# Minibinder swaps against a Naegleria EF1B protein

The target is the translation elongation factor EF1B beta/delta subunit guanine nucleotide exchange domain-containing protein from Naegleria, or possibly one domain of it.

Target sequence: MAPKITKSQLILLVKPDLPDGPEDETAEQMNQRMDQHLADLEKRIRDISIEFLEWGEIRKEDFAFGLKVLRVVATIHDDSKVSLDKVTGLFYNEEEDEPVMEGVSSCEVEAWNKL

Starting binder: DPDDLLPVGVHFRARRAPSGERRQRLRIYVRRGDRIRRLLAVEVPRSRSALLLELARRRARGLPREARRRIERAVRLGLGRAHADFFFTVRADQ

All structures and binding changes here are computed predictions, not experimental observations.

## Strands facing the target's loops

Problem: What does R27D do in the binder's second strand?

Solution: It is predicted to weaken binding. R27 forms salt bridges with target D17 and D20 and hydrogen-bonds to the L18 backbone. The mutant cannot be placed reliably, but aspartate would probably be repelled by this acidic loop.

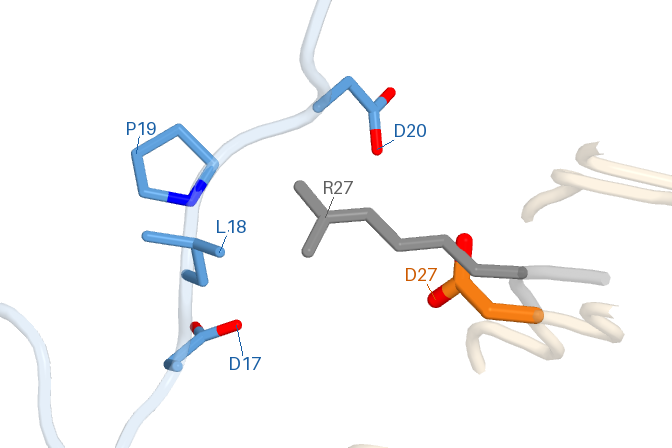
R27D near target D17, L18 and D20, with the old side chain gray, the new one orange and target residues blue. Only one of the repeated predictions is pictured each time, with dashes for its possible hydrogen bonds; a bond that most other predictions lack is treated as absent in the text.

Problem: How does R15I, in the first strand, compare with the starting binder?

Solution: This mutant is a poorer predicted binder. Its placement is uncertain, though isoleucine cannot replace arginine's salt bridge to target D17, a likely cost.

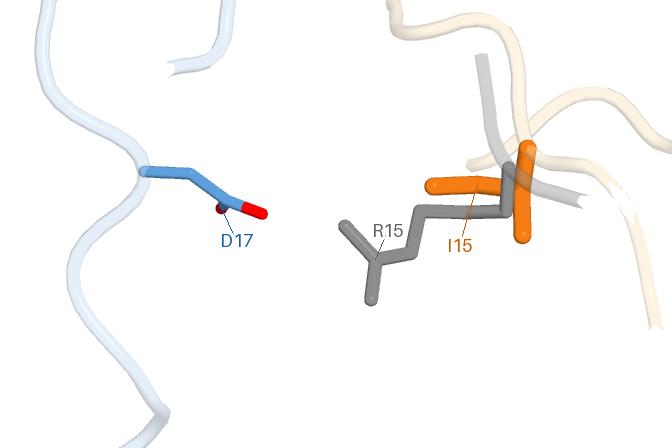
R15I beside target D17.

Problem: What follows from F87R in the fourth strand?

Solution: Predicted binding weakens. F87 rests against target A64, F65 and L67. No dependable arrangement emerges for the mutant; a charged side chain presumably suits this nonpolar patch badly.

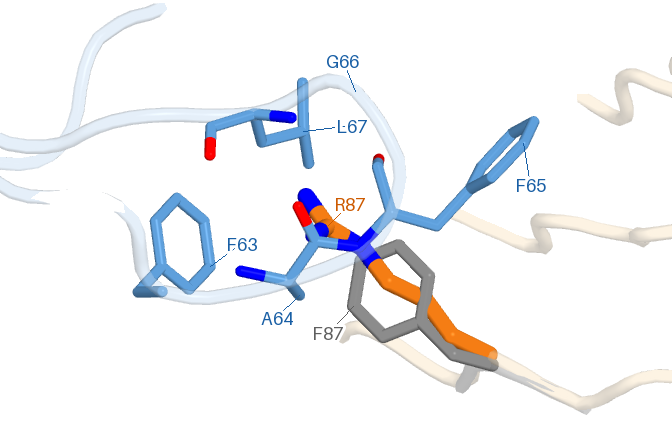
F87R overlaid on the earlier pose, near target F63 through L67.

Problem: How does P7T fare in the first strand?

Solution: It is predicted to strengthen binding and becomes the current lead. Both residues contact target F65. Elsewhere, binder R35 gains a salt bridge to target D24 and R38 a backbone hydrogen bond to target E23, while H11, R31 and H83 lose some packing. Threonine may let the sheet settle differently, since proline restricts the backbone.

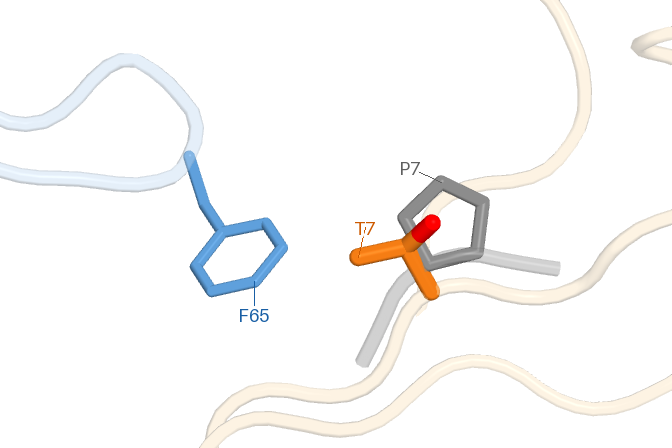
P7T beside target F65.

## The third strand and the loop before it

Problem: What happens when A41R is added in the third strand?

Solution: The mutant is a much poorer predicted binder. A41 only grazes target D20. Arginine might seem a natural partner, yet the model finds no convincing complex. Its bulk may crowd a region already served by binder R27 and R38.

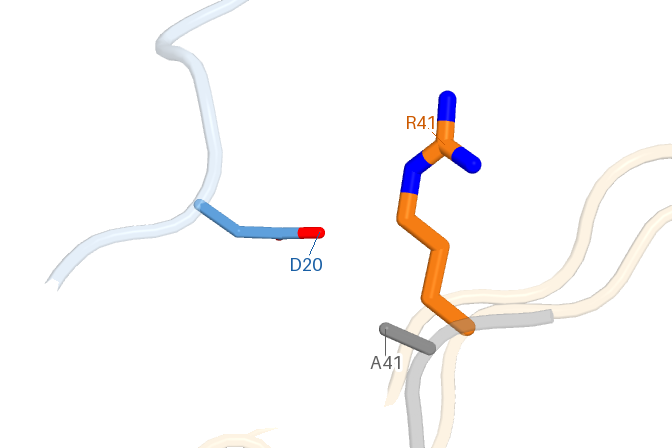
A41R beside target D20.

Problem: What is the effect of the loop swap D34H?

Solution: It is predicted to weaken binding sharply. D34 makes a backbone-to-backbone hydrogen bond with target A27, which histidine could in principle keep. The mutant's position is unresolved; perhaps the ring disturbs the loop's shape.

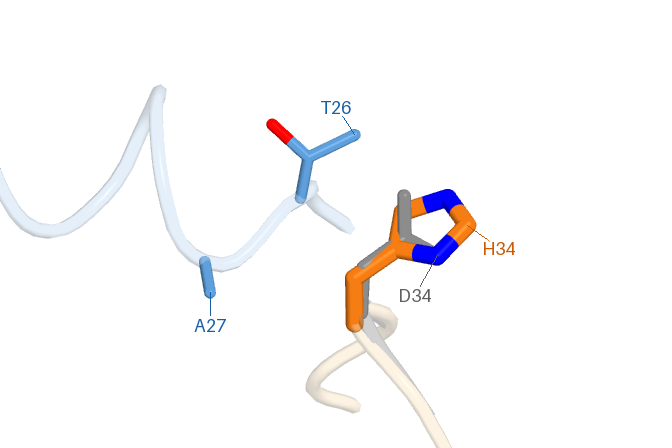
D34H overlaid on the earlier pose, near target T26 and A27.

Problem: How does R35N, in the third strand, compare with the current lead?

Solution: It is a far poorer predicted binder, with no trustworthy pose. R35 pairs with the charge of target D24 and lies along E25 and T26. Short, neutral asparagine probably fills neither role.

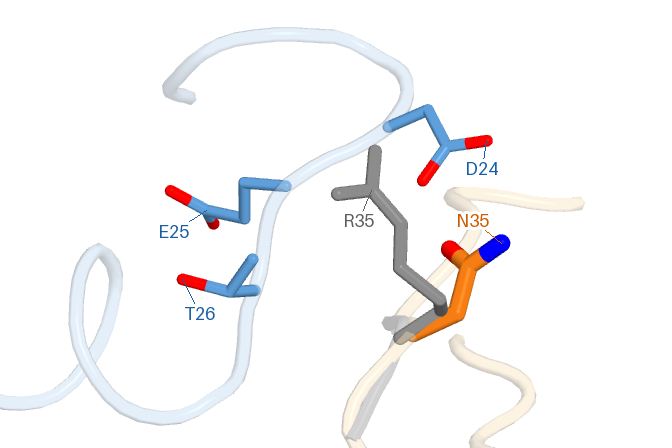
R35N overlaid on the earlier pose, near target D24, E25 and T26.

Problem: What does A41S do in the same strand?

Solution: The swap is predicted to strengthen binding and joins P7T in the current lead. Serine turns a glancing contact with target D20 into a hydrogen bond. Given the arginine result, this spot appears to suit a small donor.

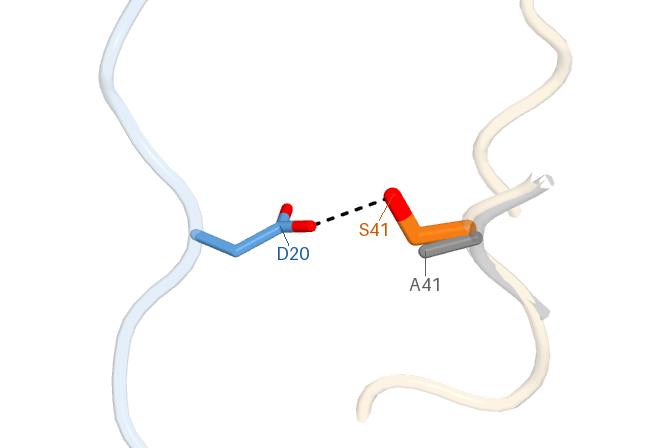
A41S beside target D20.

Problem: What comes of R38Y, also in the third strand?

Solution: Predicted binding weakens greatly. R38 lies against target D20, hydrogen-bonds to the G21 backbone and holds E23 through both backbone pairing and a salt bridge. The mutant's placement is unreliable, but a rigid, neutral ring is unlikely to reproduce this network.

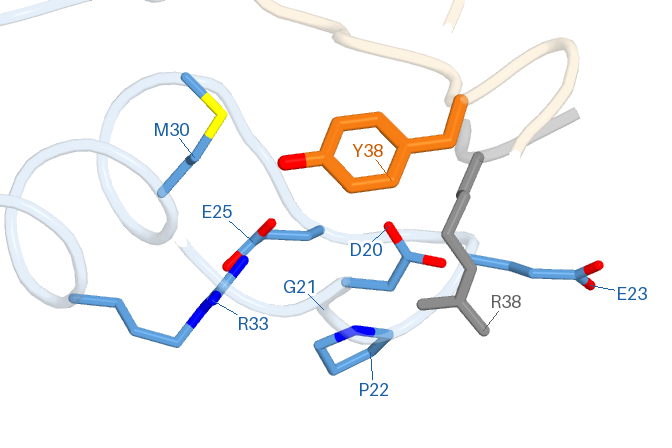
R38Y near target D20, G21, P22, E23 and E25.

## The nonpolar patch and the strand edge

Problem: How does H11L fare in the first strand?

Solution: It yields a better predicted binder and is carried forward. Leucine, like histidine, only brushes target L67. However, binder Y29 and R31 now meet target F65, and binder F87 reaches target F63. A nonpolar residue here may help its neighbors settle onto the patch.

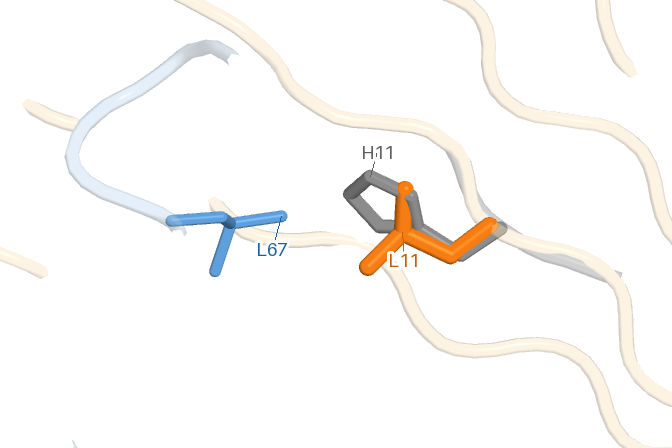
H11L beside target L67.

Problem: What does the fourth-strand swap F87M change?

Solution: It is predicted to weaken binding. Methionine keeps target A64 and F65 but loses F63 and L67, and the salt bridge from binder D85 to target K15 disappears. As with arginine, a flexible chain seems to cover this patch less well than a broad ring.

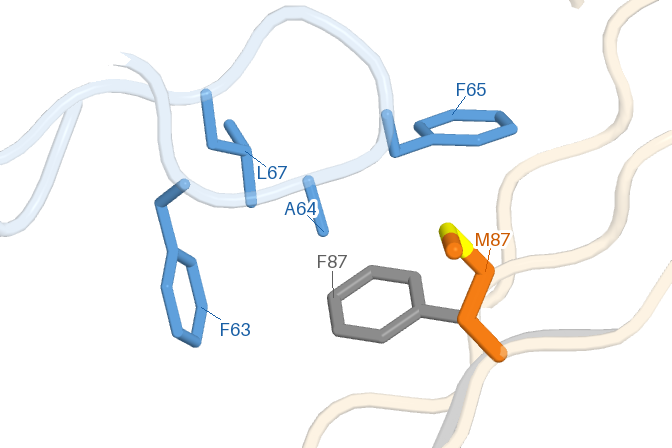
F87M near target F63, A64, F65 and L67.

Problem: What is the result of R37F in the third strand?

Solution: This is a much poorer predicted binder. R37 only skims target E23 and D24, and phenylalanine still skims E23, so contacts do not explain the drop. Losing positive charge near these acids may contribute.

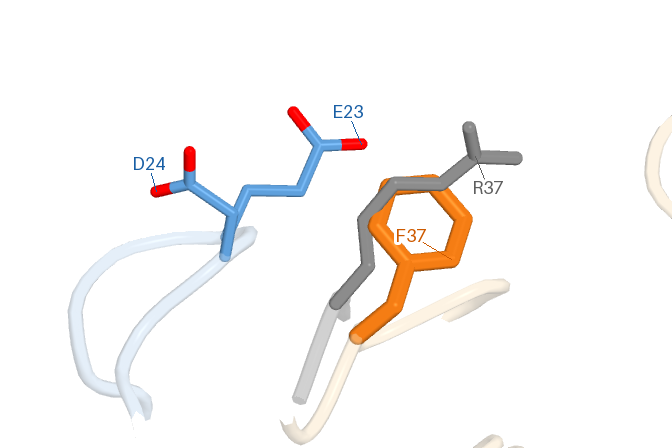
R37F near target E23 and D24.

Problem: What happens if T7P restores the original first-strand residue?

Solution: Predicted binding weakens. Either residue touches target F65, and binder H83 even gains hydrogen bonds to target Y92 and the S105 backbone. The contacts leave this unexplained, but it agrees with the earlier preference for threonine.

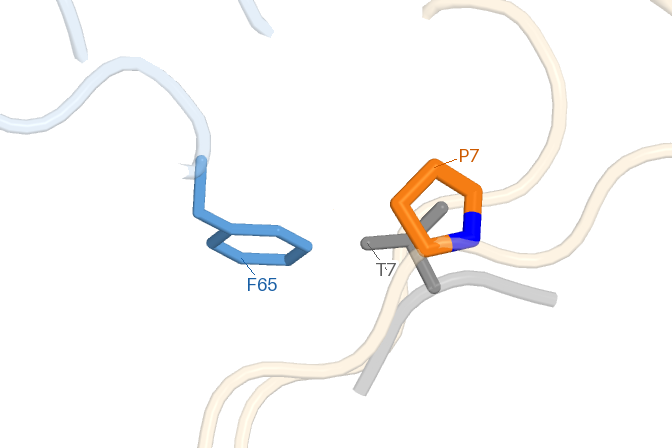
T7P beside target F65.

Problem: How does I36P affect the third strand?

Solution: It is predicted to weaken binding severely. I36 pairs with the backbone of target E25 and packs against A27 and M30. Proline, which lacks a backbone NH, loses these and touches target F65 instead. The links from binder D34 to target A27 and binder R35 to target D24 also vanish, suggesting that the whole edge slips.

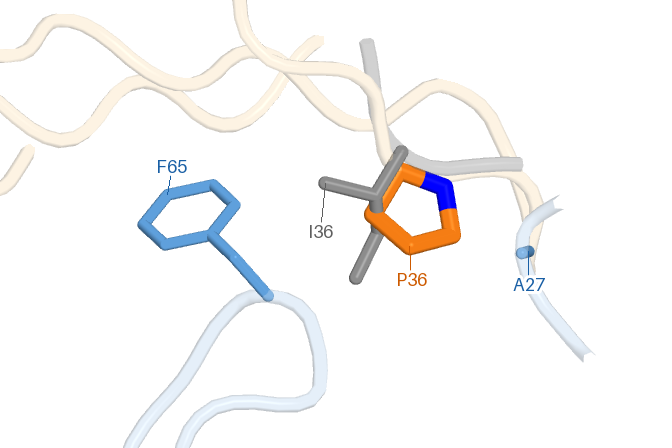
I36P near target A27 and F65, with the old binder overlaid on the new pose.

## Across the binder's sheet

Problem: What does D34N do in the loop before the third strand?

Solution: Predicted binding is essentially unchanged, so the current lead keeps D34. Asparagine preserves the backbone hydrogen bond to target A27. Set beside histidine, this suggests that size and shape matter more here than negative charge.

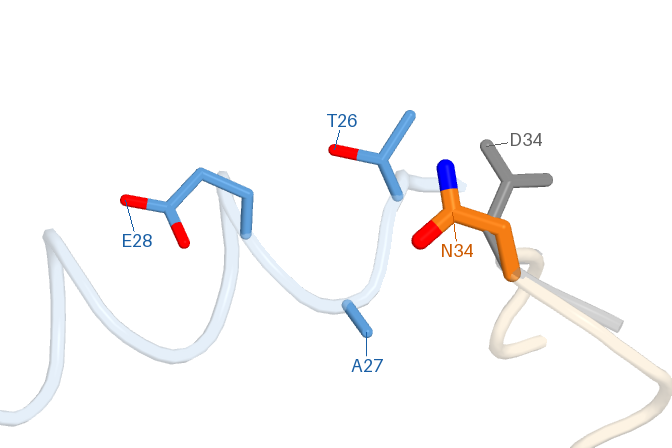
D34N near target T26, A27 and E28.

Problem: How does R31K, in the second strand, compare?

Solution: It is about an equal predicted binder, and R31 stays. Both side chains lean on target F65, probably because each offers a long hydrocarbon stem with a positive tip.

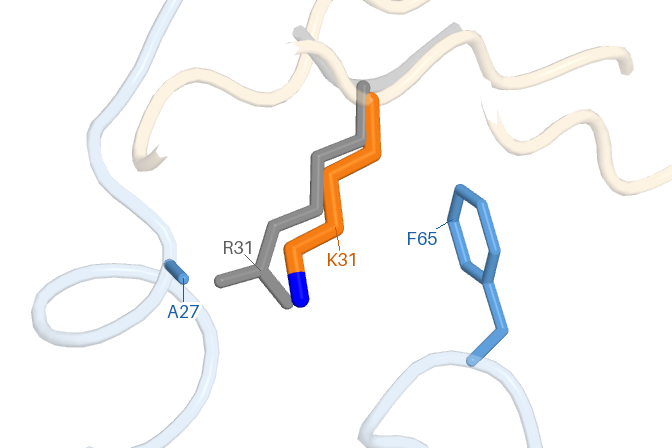
R31K near target A27 and F65.

Problem: What follows from I36T in the third strand?

Solution: The swap is predicted to weaken binding greatly, and the model cannot settle on a pose. Threonine could still pair with the target E25 backbone, but is smaller and more polar. Isoleucine's packing against target A27 and M30 therefore probably matters too.

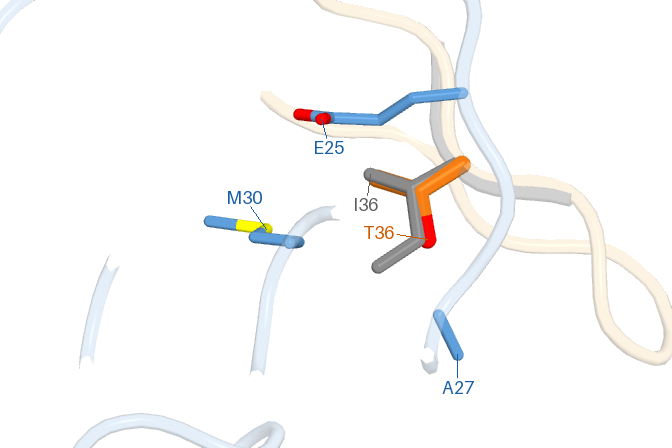
I36T overlaid on the earlier pose, near target E25, A27 and M30.

Problem: What is the effect of R13N in the first strand?

Solution: The mutant is a better predicted binder and becomes the current lead. Asparagine keeps the hydrogen bond to target S105 without arginine's packing there. Binder L11 now packs against target L67, and binder H83 against target Y92. The shorter side chain may allow a closer fit.

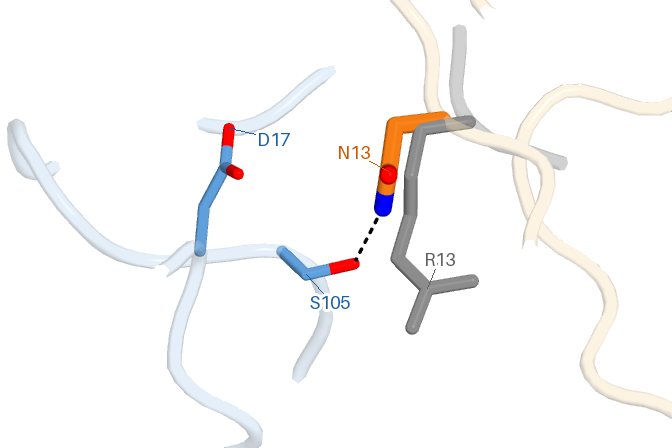
R13N near target D17 and S105.

## What this target wants

The best design carries P7T+H11L+R13N+A41S. It is a far better predicted binder than the start, with a confidently modelled interface.

Final binder: DPDDLLTVGVLFNARRAPSGERRQRLRIYVRRGDRIRRLLSVEVPRSRSALLLELARRRARGLPREARRRIERAVRLGLGRAHADFFFTVRADQ

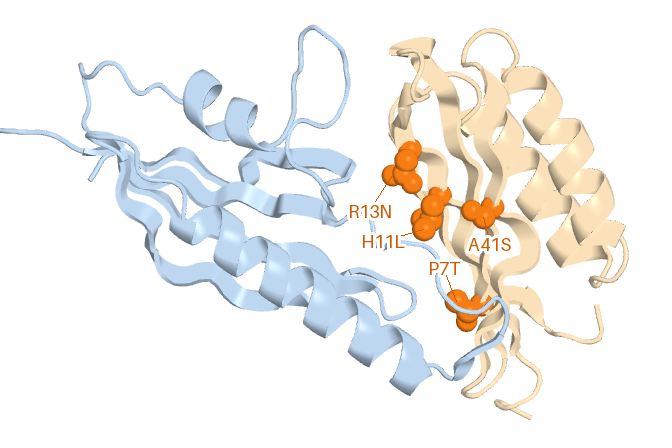
The final complex, with the target pale blue, the binder pale orange and the side chains changed by P7T+H11L+R13N+A41S as orange spheres.

The predictions favor arginines along the target's acidic stretch from D17 to D24, at binder positions 15, 27, 35, 37 and 38. They also favor small hydrogen-bonding side chains at binder 41, facing target D20, and binder 13, facing target S105.

Along target E25 to M30, the model prefers intact backbone pairing, with nonpolar isoleucine at binder 36 and aspartate or asparagine at 34. Against the target's F63 to L67 patch, it prefers phenylalanine at binder 87, leucine at 11 and threonine at 7, and accepts arginine or lysine at 31.

The predictions disfavor neutral or acidic replacements for the arginines facing the acidic stretch, proline at 7 or 36, threonine at 36, bulkier residues at 34 or 41, and flexible chains in place of the ring at 87.